# Shaping a minibinder against a Caenorhabditis DUF38 protein

A phenylalanine forms the very last residue of the target chain, a DUF38 domain-containing protein from Caenorhabditis. It marks one end of the binding site, which runs from this tail along a largely hydrophobic helix to a set of strands bearing both charged and nonpolar side chains.

Target sequence: MRVFNESEAFGILKMMDSKFLENIEIENSTCEKYILQMGEICNLEQWKNAKVAEIYRFDIWSPAIFSNFEKSKGYCIDLAPEDVVLLKEKFLANPNFKKCKIHYQRLENGVFEAIGENPRIWSDDYGEKRIWLLDTVDPDKILRIEHSEEQILTFSMEKNIFKILETLDLF

Starting minibinder, 78 residues: SLQRLLSRLKTQAREFALNEGDEKLAARLEKKMKKTIRQIRRELGSEHAEDELDVQIFLDFVKRKARRKLAAARAAAQ

Computed backbone of the complex, before any changes:
């Protein structure tokens, strides 16, 4: 849906049938920057029951609103370590999780430490990239967390290739 | 198929570990292993199959496994 403000997004979303609504897309149709508060929208059954949530051309205060989706994308002002810990824990435990992509304006201290230890780091002419690969409750899956200097943090659920590679009978 | 790719990676990893002292051959085998790893990831449906950092992570894993297994095999033969 394309909307002018949060009140319009709430009104449209509230009218939708929550049983059949799987994908929520909220796009700012104006040229003005606007921060969604998300208090009323997050309480809607339509929001709680959706599988996919994407927010474009609006900023949000906290990416924690994406903790229960299969797929999500959004733009936050501050990326805080406590939000990242919540998201990581929810995604590690969620058998249906697929992907969450978060663009941020400011990165608070301690975010990388909150994600985990020993990231793989790669640098080129375009900047640094960090990748964490974390075990999940499902041994056939691994959570991939990527940070890029383009101010993007991406969570992706992948098939656990390490488990497959361990089956190689070398020697 | 996935099984054929895994068999290919197995052979490449054995050859890498046995020939690590030959710098040119080891480099060629690394390139072959990277290609096979990308193919395996594509077979598994990964969106990041071509990502260089991902490929390097899995290459390092295979290399470590091959070295460890070769050392164990040599110790058992003594």

All structures and binding effects described here are computed, not measured.

The binder has three helices. Helix 1 lies along the target's tail, helix 2 meets the target's helix, the following loop faces the strands, and helix 3 spans the site. Each design makes two replacements in the running best, and replacements always refer to binder residues.

## 1. L9W and F58M

With L9W and F58M, interaction with the target is predicted to be strongly disfavoured. In the starting design, binder L9 rests against target L168, and binder F58 against target I161 and F162. The variant cannot be placed reliably on the target, so its contacts are unknown. Crowding at position 9 or loss of the ring at 58 could be responsible. The starting design remains the running best.

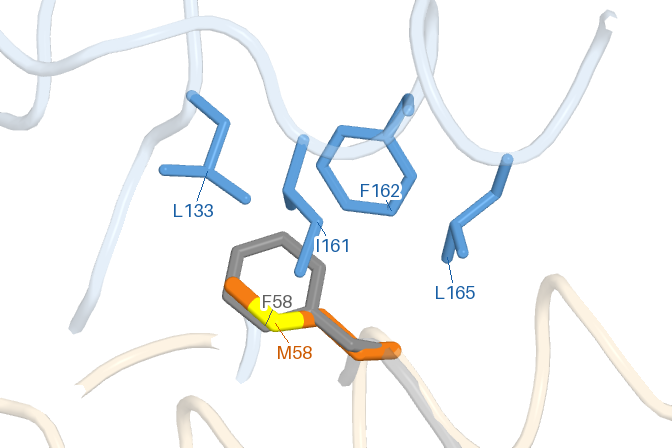
F58M beside target L133, I161, F162 and L165, with the old side chain in gray, the new one in orange and target residues in blue. The close-ups each come from a single predicted structure, whose polar contacts are dashed; the text counts only contacts that most of the models share.

## 2. L44K and H48Q

By the model's reckoning, the L44K and H48Q variant is a far weaker binder than the running best. Binder L44 ordinarily touches target K159, I161 and I164, while binder H48 lies against target R144 and hydrogen-bonds to S156. No dependable complex emerges. A lysine plausibly sits badly among isoleucines and another lysine, but the lost histidine may matter too. Neither replacement is kept.

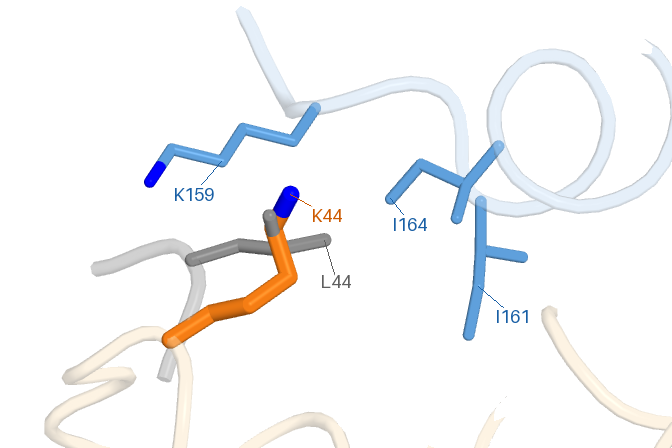
L44K with target K159, I161 and I164.

## 3. E47I and R68Y

After E47I and R68Y, the predicted affinity is much lower. Isoleucine cannot form the salt bridge that binder E47 makes with target K99, and binder R68 has no lasting target contact to lose. With the variant's binding geometry uncertain, the contacts do not explain so large a drop. The pair is discarded.

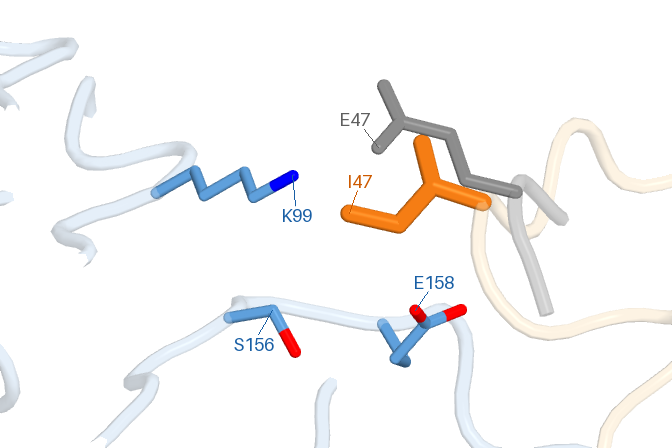
E47I with target K99, S156 and E158.

## 4. S46H and K69V

S46H and K69V leave the design a much weaker binder in the prediction. In the running best, binder S46 hydrogen-bonds to target E158, and binder K69 lies along target L170 and F171. The variant finds no convincing placement. Histidine may be too bulky for the loop, or the branched valine may unsettle helix 3. Both are dropped.

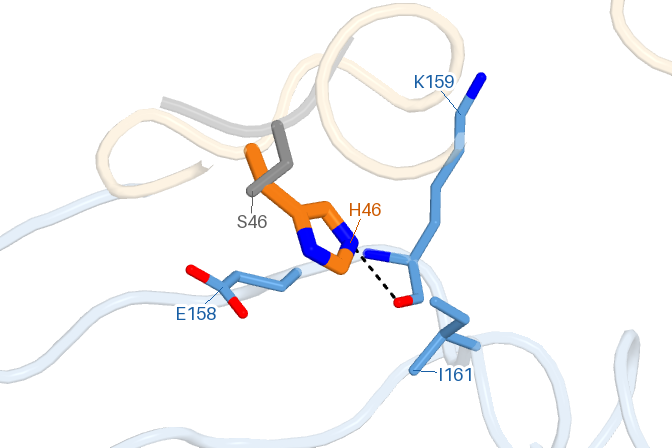
S46H with target E158, K159 and I161.

## 5. H48W and L70W

Against the running best, H48W and L70W are predicted to give a far poorer binder. Large indole rings replace binder H48, which meets target R144 and S156, and binder L70, which meets target F171. Either ring may be hard to accommodate, though there is no trustworthy bound structure to check. The starting design stays.

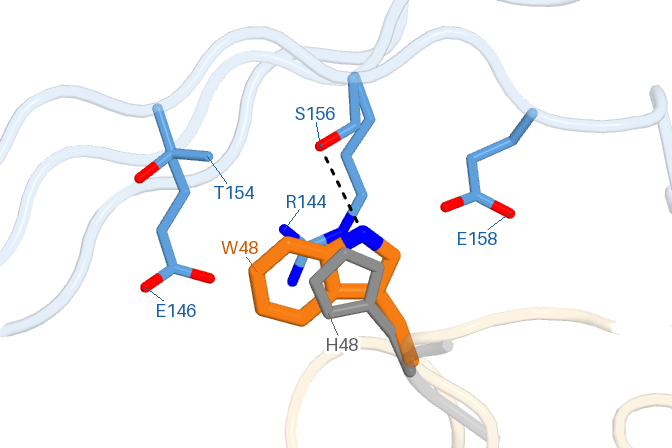
H48W with target R144, E146, T154, S156 and E158.

## 6. R41A and F58W

The computed verdict on R41A and F58W is improved binding. Binder W58 keeps the phenylalanine's contacts with target I161 and F162 and also reaches L165. Binder A41 gives up the arginine's salt bridge to target E158 and only grazes I161.

The binder loop changes partners as well. H48 now touches and hydrogen-bonds to target E158, while S46 loses its bond to that residue. Binder E47 leaves target K99 and comes near the like charge of E158. Broader coverage of the hydrophobic helix may outweigh these costs, although neither replacement is tested alone. Both enter the running best.

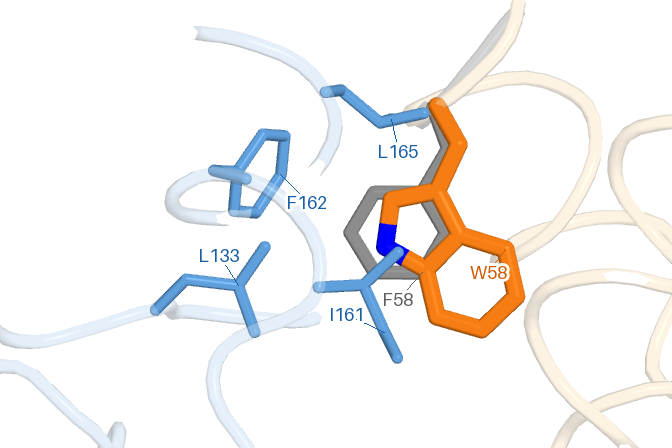
F58W with target L133, I161, F162 and L165.

## 7. L18F and A66M

Under L18F and A66M, interaction with the target is expected to be disfavoured. Binder M66 settles against target L168 and L170, where alanine only brushed L170 and F171. However, binder F18 loses the leucine's hold on target F171, and binder A13, R14 and A17 also lose their packing against the tail. Although binder A73 picks up F171, the loosening of helix 1 seems to cost more. Neither replacement is carried forward.

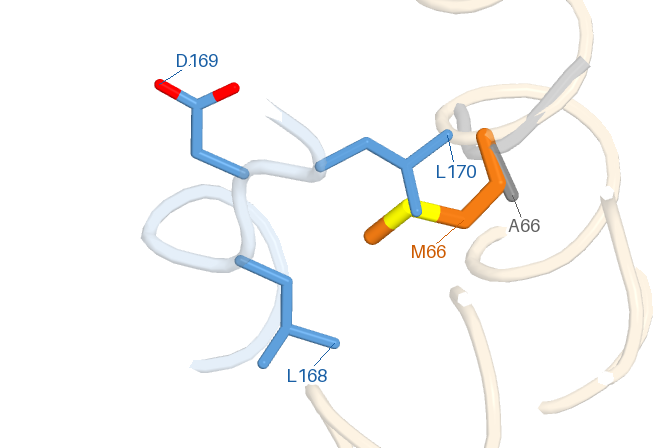
A66M with target L168, D169 and L170.

## 8. L18R and H48F

The model rates the L18R and H48F variant as a far weaker binder than the running best. Binder L18 had been covering target F171, and binder H48 had been lying against target R144 and E158. The new contacts cannot be read with confidence, but phenylalanine has no polar atom to reproduce the histidine's hydrogen bond to E158, which is one possible cause. The running best is unchanged.

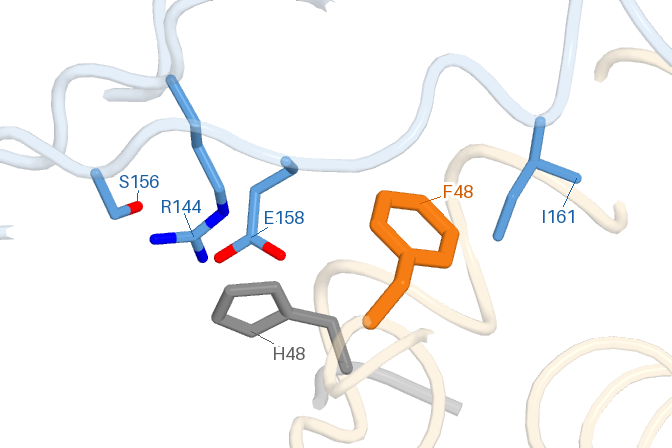
H48F with target R144, S156, E158 and I161.

## 9. L44A and K69G

After L44A and K69G, the modelled affinity is higher. Both side chains shrink. Binder position 44 goes from firm contact with target I161 and I164 to a light touch, and position 69 from lying on target L170 and F171 to skimming F171.

Meanwhile, binder S46 reaches target I161, and binder R14 gains packing and a backbone hydrogen bond at target L170. Removing bulk may let other residues seat more closely. This design becomes the running best.

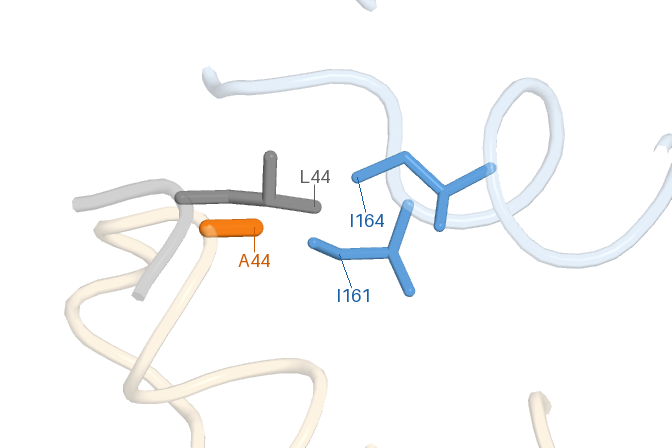
L44A with target I161 and I164.

## 10. A13I and A17I

A13I and A17I leave the design about as good a binder, as far as the prediction can tell. Binder I13 touches target L170 just as alanine did, whereas binder I17 loses steady contact with target F171. Binder R14 also stops packing against L170. The extra hydrophobic bulk finds no new partner, and the alanines are retained.

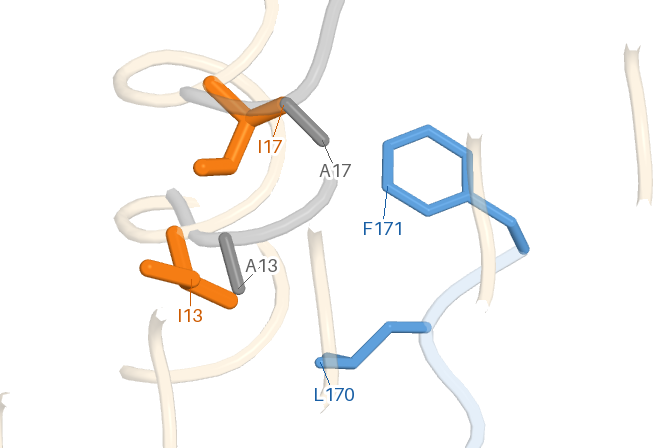
A13I and A17I with target L170 and F171.

## 11. L6E and A44D

Compared with the running best, L6E and A44D are predicted to make a much poorer binder. Binder L6 normally nestles against target I164 and L168, and binder A44 sits at the edge of target K159, I161 and I164. No credible bound arrangement is found. A likely reason is the cost of stripping water from carboxylates to set them on a mostly nonpolar surface. Both are set aside.

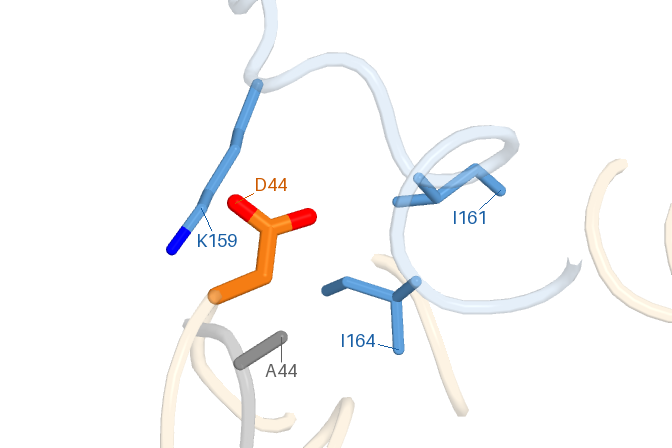
A44D with target K159, I161 and I164.

## 12. D54Y and A66T

The predicted verdict on D54Y and A66T is greatly reduced binding. Binder Y54 touches and hydrogen-bonds to target R144 and E158, but the aspartate's salt bridge to R144 is gone. Binder T66 presses more closely on target L170 and F171 than alanine did, while binder A13 and R14 lose L170.

New contacts, then, need not mean a better design. The lost charge pair, the disturbed tail contacts or both may dominate, and the running best stands.

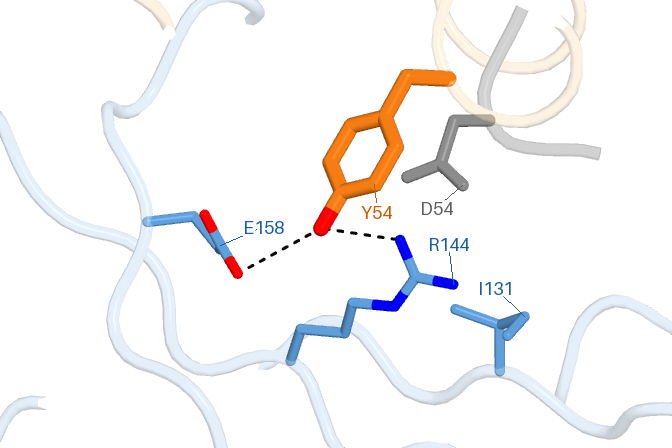
D54Y with target I131, R144 and E158.

## 13. K10S and L53I

With K10S and L53I, interaction with the target is predicted to be favoured. Binder S10 preserves the hydrogen bond to the backbone of target D169 while shedding the lysine's packing against D169 and L170. Binder R14 moves its backbone hydrogen bond from target L170 to D169.

On the strands, binder I53 keeps target W122 and I131 but releases R120, and binder Q56 gains W122. Better seating at either end is possible, though the mixed gains and losses single out no cause. Both replacements join the running best.

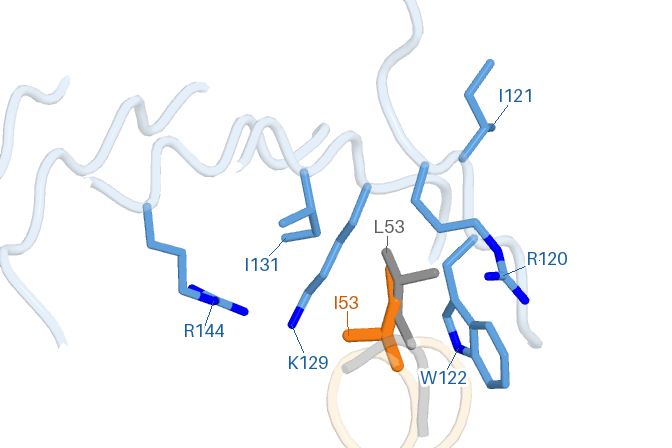
L53I with target R120, W122, K129, I131 and R144.

## 14. L18R and L70Y

By the model's estimate, the L18R and L70Y variant binds about as well as the running best. Both new side chains lie against target F171, as the leucines did. Binder A73 gains F171, and binder K65 loses its packing with target L168.

The tolerance of R18 here suggests that H48F was the greater problem in design 8, although the surrounding sequence differs. The leucines stay.

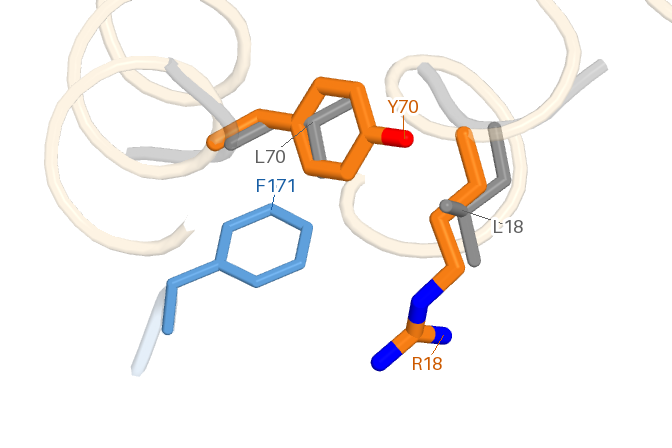
L18R and L70Y with target F171.

## 15. L6V and A44I

After L6V and A44I, the computed affinity is about the same. The shorter binder V6 keeps target L168 but loses I164. Binder I44 packs against target I161 and I164, which alanine scarcely reached, and its backbone hydrogen-bonds to target K159. Among other shifts, binder I40 gains target I161 and binder W58 loses target L165. Gains and losses appear to cancel, and the pair is not adopted.

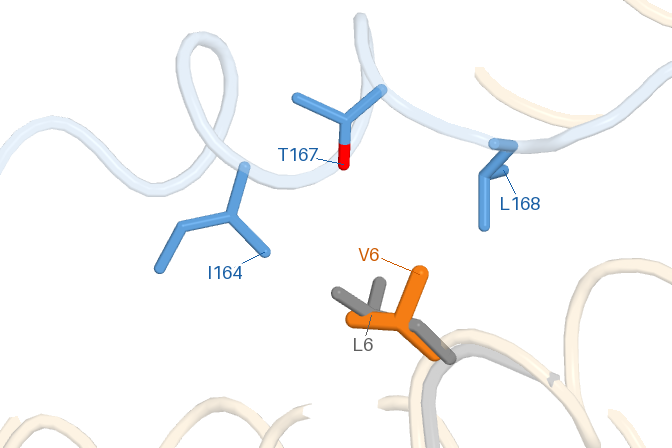
L6V with target I164, T167 and L168.

## What this target wants from a binder

The best overall is design 13, which carries K10S, R41A, L44A, L53I, F58W and K69G. It is predicted to bind far better than the start, with a confidently modelled interface.

Final sequence: SLQRLLSRLSTQAREFALNEGDEKLAARLEKKMKKTIRQIAREAGSEHAEDEIDVQIWLDFVKRKARRGLAAARAAAQ

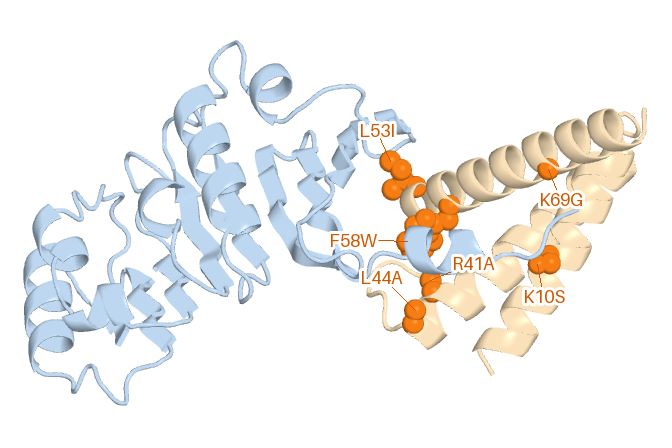
The final complex, with the target in pale blue, the binder in pale orange and side chains that differ from the start as orange spheres.

The predictions favour a hydrophobic face on binder helix 3. I57, W58, F61 and V62 together cover target L133, I161, F162 and L165, while binder I53 meets target W122 and I131. Polar partners border this face: binder D54 pairs with target R144, binder D60 with target R120, and binder H48 hydrogen-bonds to target E158.

Along the tail, the predictions favour aliphatic side chains at binder positions 6 and 9 against target L168, and hydrogen-bond donors at 10 and 14 for the backbone of target D169. Target F171 accepts several kinds of neighbour at binder positions 18 and 70. Small residues suit binder positions 41, 66 and 69, and position 44 accommodates alanine or isoleucine.

The predictions argue against charges at binder positions 6 and 44, replacing H48, giving up the D54 salt bridge, and enlarging position 66, which in both cases accompanies lost contacts between helix 1 and the tail. Because every replacement comes with a partner, each of these preferences remains an inference.